# Substitutions in a minibinder against HypA

The target is the hydrogenase maturation factor HypA from Verrucomicrobiota.

Target sequence: MHELGIAQAALQHVLAQAQRAGAQRVDTILLRIGALSGVDPEALRFAFEAILPTSAAAGARLELETVPALARCRSCGLDYAPGSAALFECPHCRAFGAELLQGRELDLVRIDCT

Starting binder: QRRTIIYLAFTADDGEAYPVRIVKTGDRYHLTIQRFADADAPEPVARIELANLTEAELKERLRELLAELPPSDVYSRRRVERLQ

Structure prediction before any mutation:
Amino acid sequence: MHELGIAQAALQHVLAQAQRAGAQRVDTILLRIGALSGVDPEALRFAFEAILPTSAAAGARLELETVPALARCRSCGLDYAPGSAALFECPHCRAFGAELLQGRELDLVRIDCT
Amino acid sequence: QRRTIIYLAFTADDGEAYPVRIVKTGDRYHLTIQRFADADAPEPVARIELANLTEAELKERLRELLAELPPSDVYSRRRVERLQ
Repeated sequence: MHELGIAQAALQHVLAQAQRAGAQRVDTILLRIGALSGVDPEALRFAFEAILPTSAAAGARLELETVPALARCRSCGLDYAPGSAALFECPHCRAFGAELLQGRELDLVRIDCT
Repeated sequence: QRRTIIYLAFTADDGEAYPVRIVKTGDRYHLTIQRFADADAPEPVARIELANLTEAELKERLRELLAELPPSDVYSRRRVERLQ
């Protein structure tokens, strides 16, 4: 499962960073997930809930922040929010084709630990 | 003692990458700024570590960095703005 592998890798990184900081317990993990990242936030949460209880980060709270997609039309240069279908039809000029300015994120951005 | 680890990312116009790591312990901050020749470089070419910063000192250092380098992503930009 794609999200299980992501969760396992992220958890290993979190534990290494908490240990480097001298912490005994991980309290909160904050990840950012772009709307067009290919990662399903609910599947990722499920994967974390499966692996966290038997890890050294047992009891940590997972926070997921979604990042909406933002595209720039290559024809008229205006920005717009693309739909989930990713057709990239500009609502201003109806042209297809855009540069994606954000929405593909998959980042660890914060760890709270004690 | 409670600790919070915060990651920010900055990229210069020439492609140099500046990952930033902030560790908050109590009311003090440890700031690590690394410089990589590019995002794919295996090791940093420079590192700055500043320990025991107050919140005001941390904000000043982040303001200086933002003046030179825009944040690479929306979260980094938003986080820096909240610290101003």

All structures and binding outcomes here are computed predictions rather than measurements.

## Round 1: R2S

Does R2S damage binding to the target?

Prediction: It doesn't; binding is about the same. Arginine and serine at this loop position both only graze target C113 and T114, so there is probably little to lose. The starting design stays.

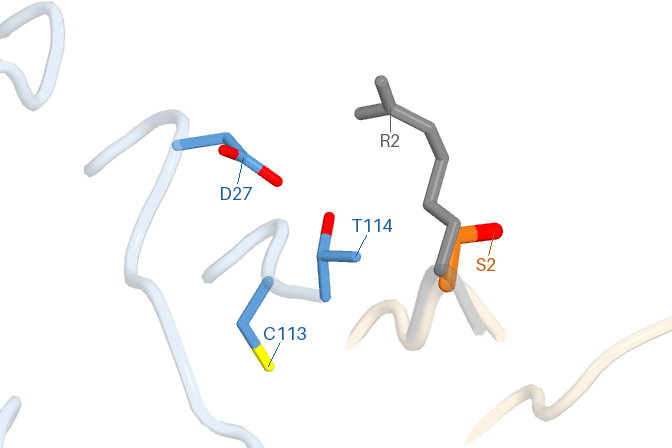
R2S near target D27, C113 and T114, with the old side chain gray, the new one orange and target residues blue. Only one of the repeated predictions is pictured each time, with dashes for its possible hydrogen bonds; the text goes by what most predictions agree on, which may be fewer bonds.

## Round 2: R3I+I5Y

Does R3I+I5Y improve recognition of the target?

Prediction: No, recognition worsens. In the binder's first strand, R3 hydrogen-bonds to the backbone of target A21, and I5 rests against target Q17 and I111. The variant cannot be placed reliably and is dropped; either substitution could be responsible.

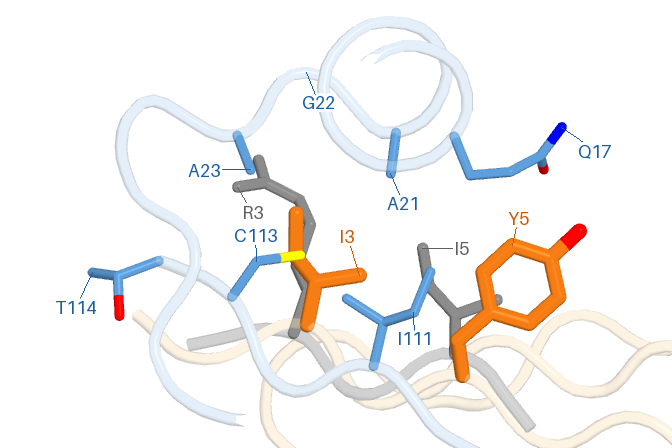
R3I+I5Y laid onto the earlier pose, near target Q17, A21, I111 and C113.

## Round 3: R78N

Is complex formation favored or disfavored by R78N?

Prediction: Neither; formation is essentially unaffected. This position in the binder's second helix makes no lasting target contact with either side chain. R78 stays.

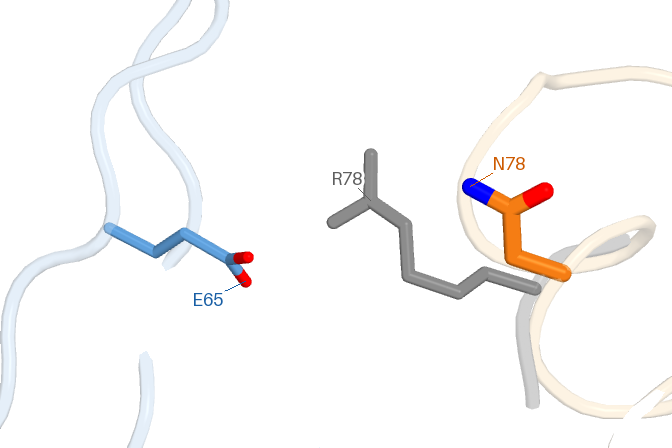
R78N with target E65.

## Round 4: I5L+R21F

Is I5L+R21F something I'd regret ordering?

Prediction: Probably; binding gets worse. Leucine reshapes the side chain that meets target Q17 and I111, while phenylalanine removes a second-strand positive charge near target R20. Any relief of repulsion seems insufficient: no convincing complex emerges, and the pair is dropped.

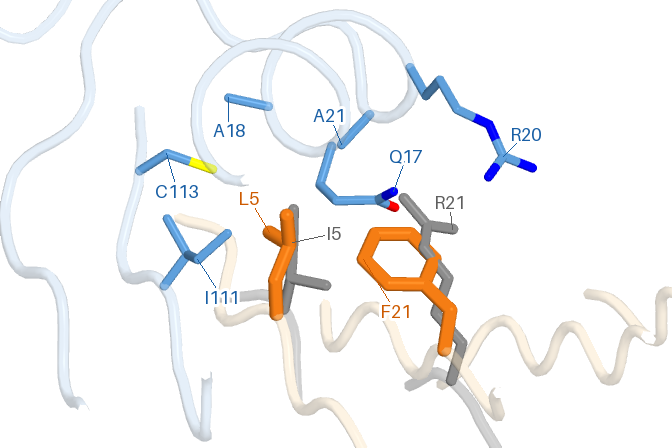
I5L+R21F with target Q17, R20, A21 and I111.

## Round 5: T4V+Y75W

If the binder carried T4V+Y75W, would binding get stronger?

Prediction: No, it would weaken. Binder T4 lies against target R110 and hydrogen-bonds to target D112, while binder Y75 touches target R32 and V109. Valine's lack of a hydroxyl or tryptophan's bulk could be the cause, but the variant's placement is uncertain. Neither is kept.

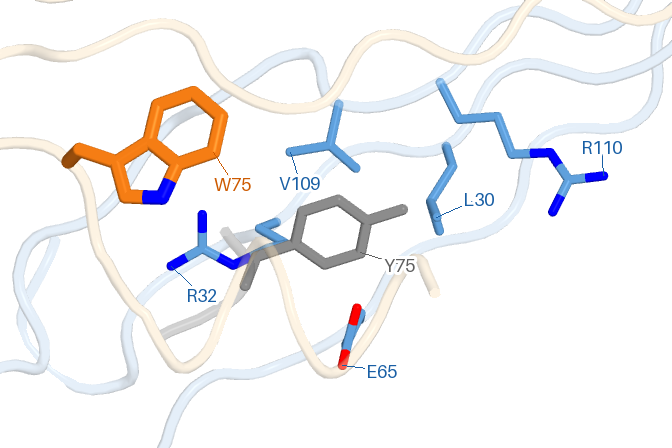
Y75W laid onto the earlier pose, near target R32, V109 and R110.

## Round 6: I5A

What is the expected effect of I5A on binding?

Prediction: It is expected to diminish binding. Alanine is probably too short to replace isoleucine's packing against target Q17 and I111, and no dependable bound arrangement remains. This single substitution shows that the I5 side chain matters, and it stays.

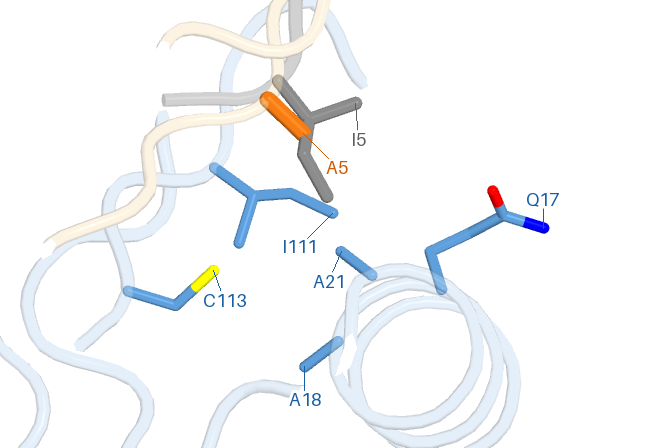
I5A laid onto the earlier pose, near target Q17, A21 and I111.

## Round 7: Y7L

Does Y7L damage binding to the target?

Prediction: It doesn't; binding improves greatly. Leucine gives up tyrosine's hydrogen bond to target Q17 and its packing with target V109 and I111. It still touches target Q17 and L108 and keeps the backbone pairing with V109.

Binder I5 now reaches target A21 and C113, and binder R21 bonds to the backbone of target Q17. The smaller side chain may let the neighboring positions settle closer. This becomes the best design so far.

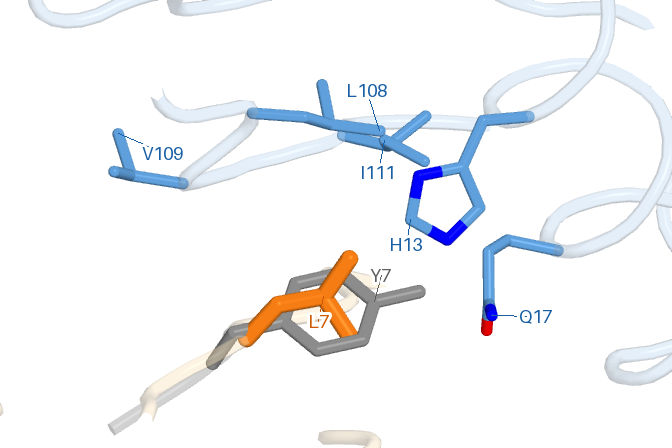
Y7L with target H13, Q17, L108, V109 and I111.

## Round 8: L7V+R21F

Does L7V+R21F confer improved recognition of the target?

Prediction: No, recognition worsens. The shorter valine touches target L108 and V109 but no longer reaches Q17. Phenylalanine leans on target Q17, losing arginine's hydrogen bonds to it and the contact with target R20. Either loss could matter, and the pair is dropped.

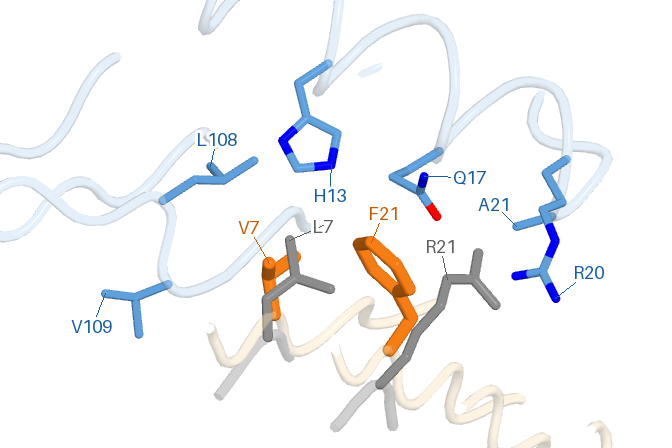
L7V+R21F with target Q17, R20, L108 and V109.

## Round 9: H30R

Is complex formation favored or disfavored by H30R?

Prediction: Neither; formation is about the same. Neither residue holds a target contact from this third-strand position. A salt bridge appears between binder D73 and target R32 without evident benefit, and H30 stays.

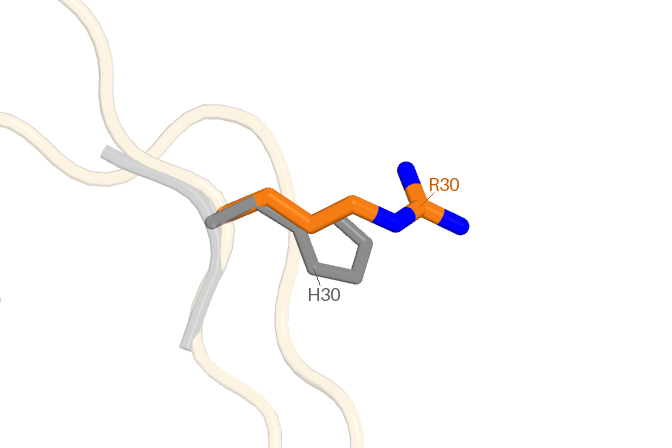
H30R, with no target residue close enough to draw.

## Round 10: P19L+D38S

Would I regret ordering P19L+D38S, binding-wise?

Prediction: No, it improves binding. Neither position steadily touches the target before or after, so direct contacts do not explain the gain. Elsewhere, binder V74 gains packing with target E99, and binder Y75 and R78 with target L101, while binder R21 loses its bond to the backbone of target Q17.

Replacing a strand proline might steady the binder's sheet, but the loop substitution D38S could also contribute. Both carry forward.

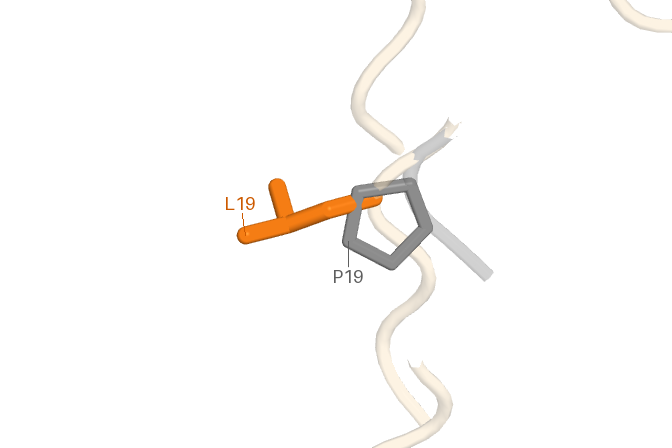
P19L, with no target residue close enough to draw.

## Round 11: L7A+V74E

If the binder carried L7A+V74E, would binding get stronger?

Prediction: No, it would weaken sharply. Alanine trims the side chain that meets target Q17 and L108. Glutamate puts a negative charge where valine touches target L101 and the acidic E99. Lost packing or repulsion could explain why no reliable complex forms. Neither substitution is kept.

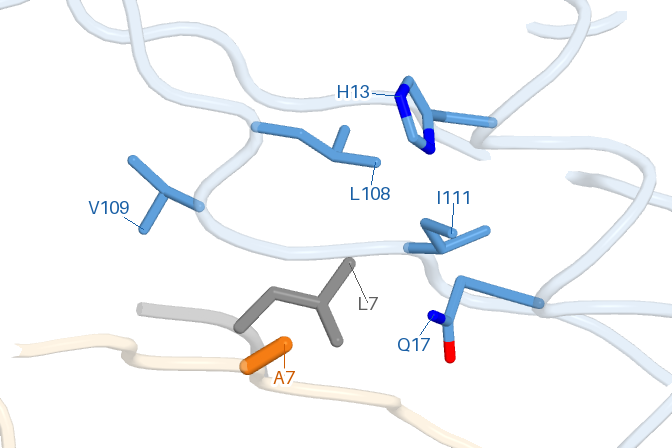
L7A with target H13, Q17, L108, V109 and I111.

## Round 12: R3V+V74N

In brief, what is the expected effect of R3V+V74N?

Prediction: It is expected to enhance binding. V3 loses arginine's hydrogen bond to the backbone of target A21 but stays paired with the backbone of target C113. N74 preserves the packing against target E99 and L101 and adds side-chain and backbone hydrogen bonds to E99.

A neutral amide plausibly suits this acidic neighbor, though the round cannot separate the substitutions. Both join the best design so far.

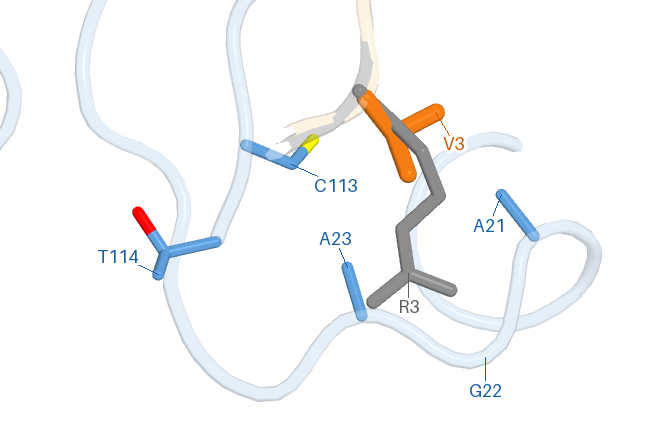
R3V with target A21, G22, A23, C113 and T114.

## Round 13: R21D+R78E

Does R21D+R78E damage binding to the target?

Prediction: It does; binding suffers badly. Binder R21 hydrogen-bonds to target Q17 and lies against target R20, while binder R78 touches target L101 and bonds to target Q102. The acidic replacements lack arginine's reach and hydrogen-bond donors, which may outweigh any attraction to R20. The variant has no trustworthy placement and is dropped.

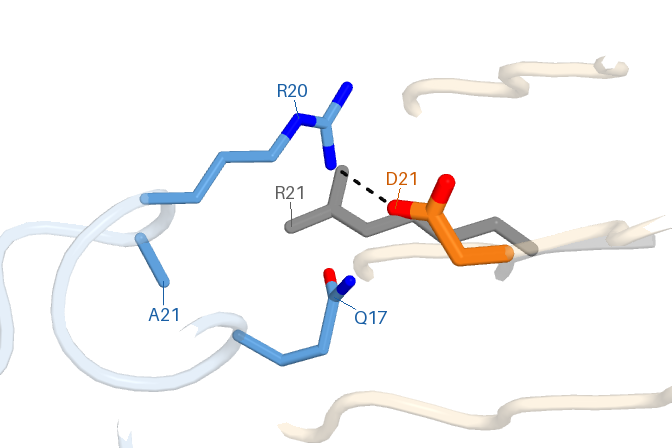
R21D with target Q17, R20 and A21.

## Round 14: I5M+R21H

Does I5M+R21H improve recognition of the target?

Prediction: No, recognition worsens greatly. Flexible methionine may fit target Q17, A21 and I111 less snugly than branched isoleucine, and histidine may be too short to keep the bond to Q17. With the bound arrangement uncertain, both explanations are tentative. I5 and R21 stay.

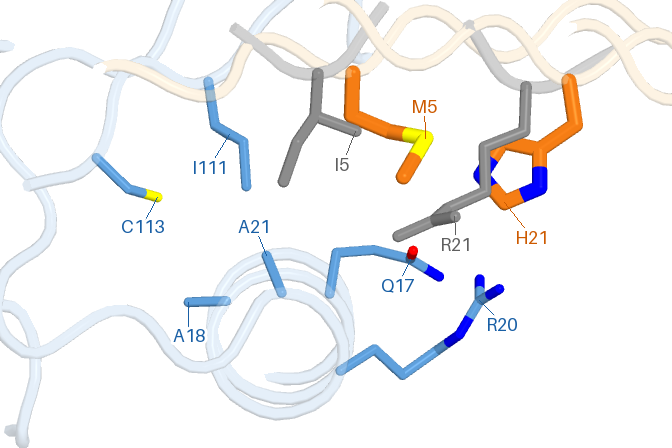
I5M+R21H with target Q17, R20, A21 and I111.

## Round 15: R21W

Is complex formation favored or disfavored by R21W?

Prediction: Strongly disfavored. Tryptophan removes the like charge beside target R20, yet the binder no longer docks convincingly. This isolates binder R21 as important, probably because its long, flexible side chain can both lie along R20 and bond to target Q17. Arginine stays.

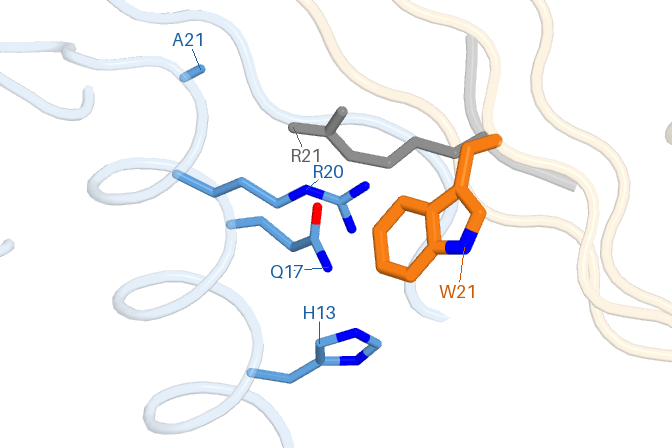
R21W laid onto the earlier pose, near target H13, Q17, R20 and A21.

## Round 16: R2A+R78K

Is R2A+R78K something I'd regret ordering?

Prediction: Probably; binding gets much worse. Binder position 2 still only brushes target C113 and T114. Lysine keeps the charge at 78 but loses the packing with target L101 and the hydrogen bond to target Q102.

That loss is the likelier cause, although R2A is not excluded. It also fits round 3, when R78 had no steady contacts to lose. The pair is dropped.

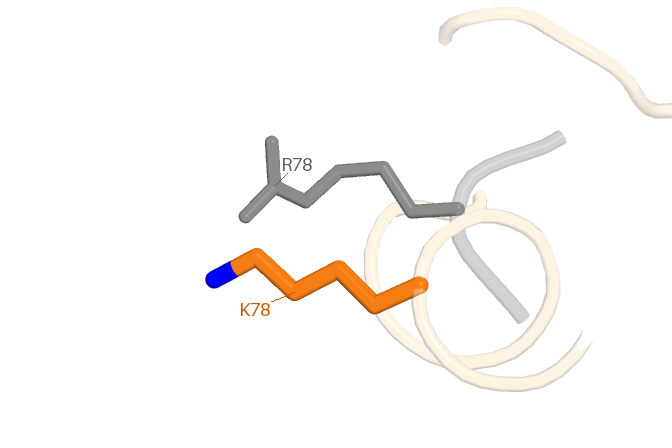
R78K, with the old binder laid onto the new pose and no target residue close enough to draw.

## Round 17: V3R+R21P

If the binder carried V3R+R21P, would binding get stronger?

Prediction: No, it would weaken greatly. R3 regains its bond to the backbone of target A21, but P21 merely touches target Q17, without a hydrogen bond. Binder N74 loses its backbone bond to target E99, and binder Y75 its packing with target L101 and Q102. Proline may distort the second strand and shift the binder, though its effect is not isolated. Neither substitution is kept.

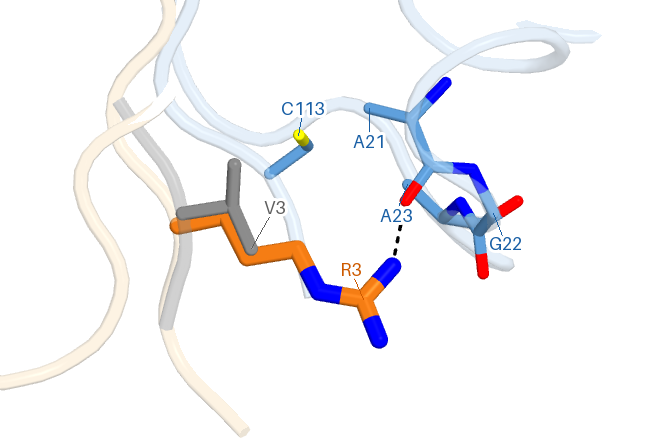
V3R with target A21, G22, A23 and C113.

## What HypA wants from a binder

The best design overall comes from round 12. It carries R3V+Y7L+P19L+D38S+V74N and is predicted to bind far better than the start, with a confidently modeled interface.

Final binder: QRVTIILLAFTADDGEAYLVRIVKTGDRYHLTIQRFASADAPEPVARIELANLTEAELKERLRELLAELPPSDNYSRRRVERLQ

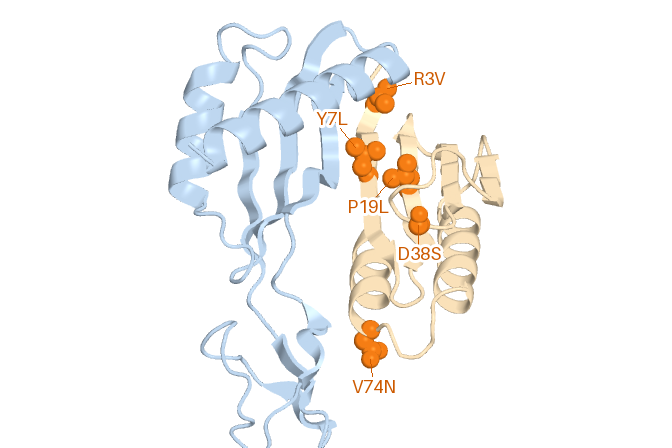
The final complex, with the target pale blue, the binder pale orange and side chains that differ from the start as orange spheres.

The predictions favor a first strand whose positions 3, 5 and 7 pair with the backbones of target C113, I111 and V109. Isoleucine suits position 5 and leucine position 7, both supplying medium-sized hydrophobic side chains beside target Q17. Valine suffices at 3, and T4 offers a hydroxyl to target D112. On the next strand, arginine is favored at 21, bonding to target Q17 despite the nearby charge of target R20.

In the second helix, the favored side chains combine packing with hydrogen bonding: N74 with target E99, Y75 with the target stretch from L100 to E105, and R78 with target L101 and Q102. Binder R79 and R82 add salt bridges to target D107 and E105, respectively, though neither is tested by substitution.

The predictions argue most directly against alanine at 5, tyrosine at 7 and tryptophan at 21. Paired substitutions also suggest, less certainly, avoiding other replacements of I5 or R21, shorter side chains at 7, an acid at 74, and any loss of R78 once it engages the target.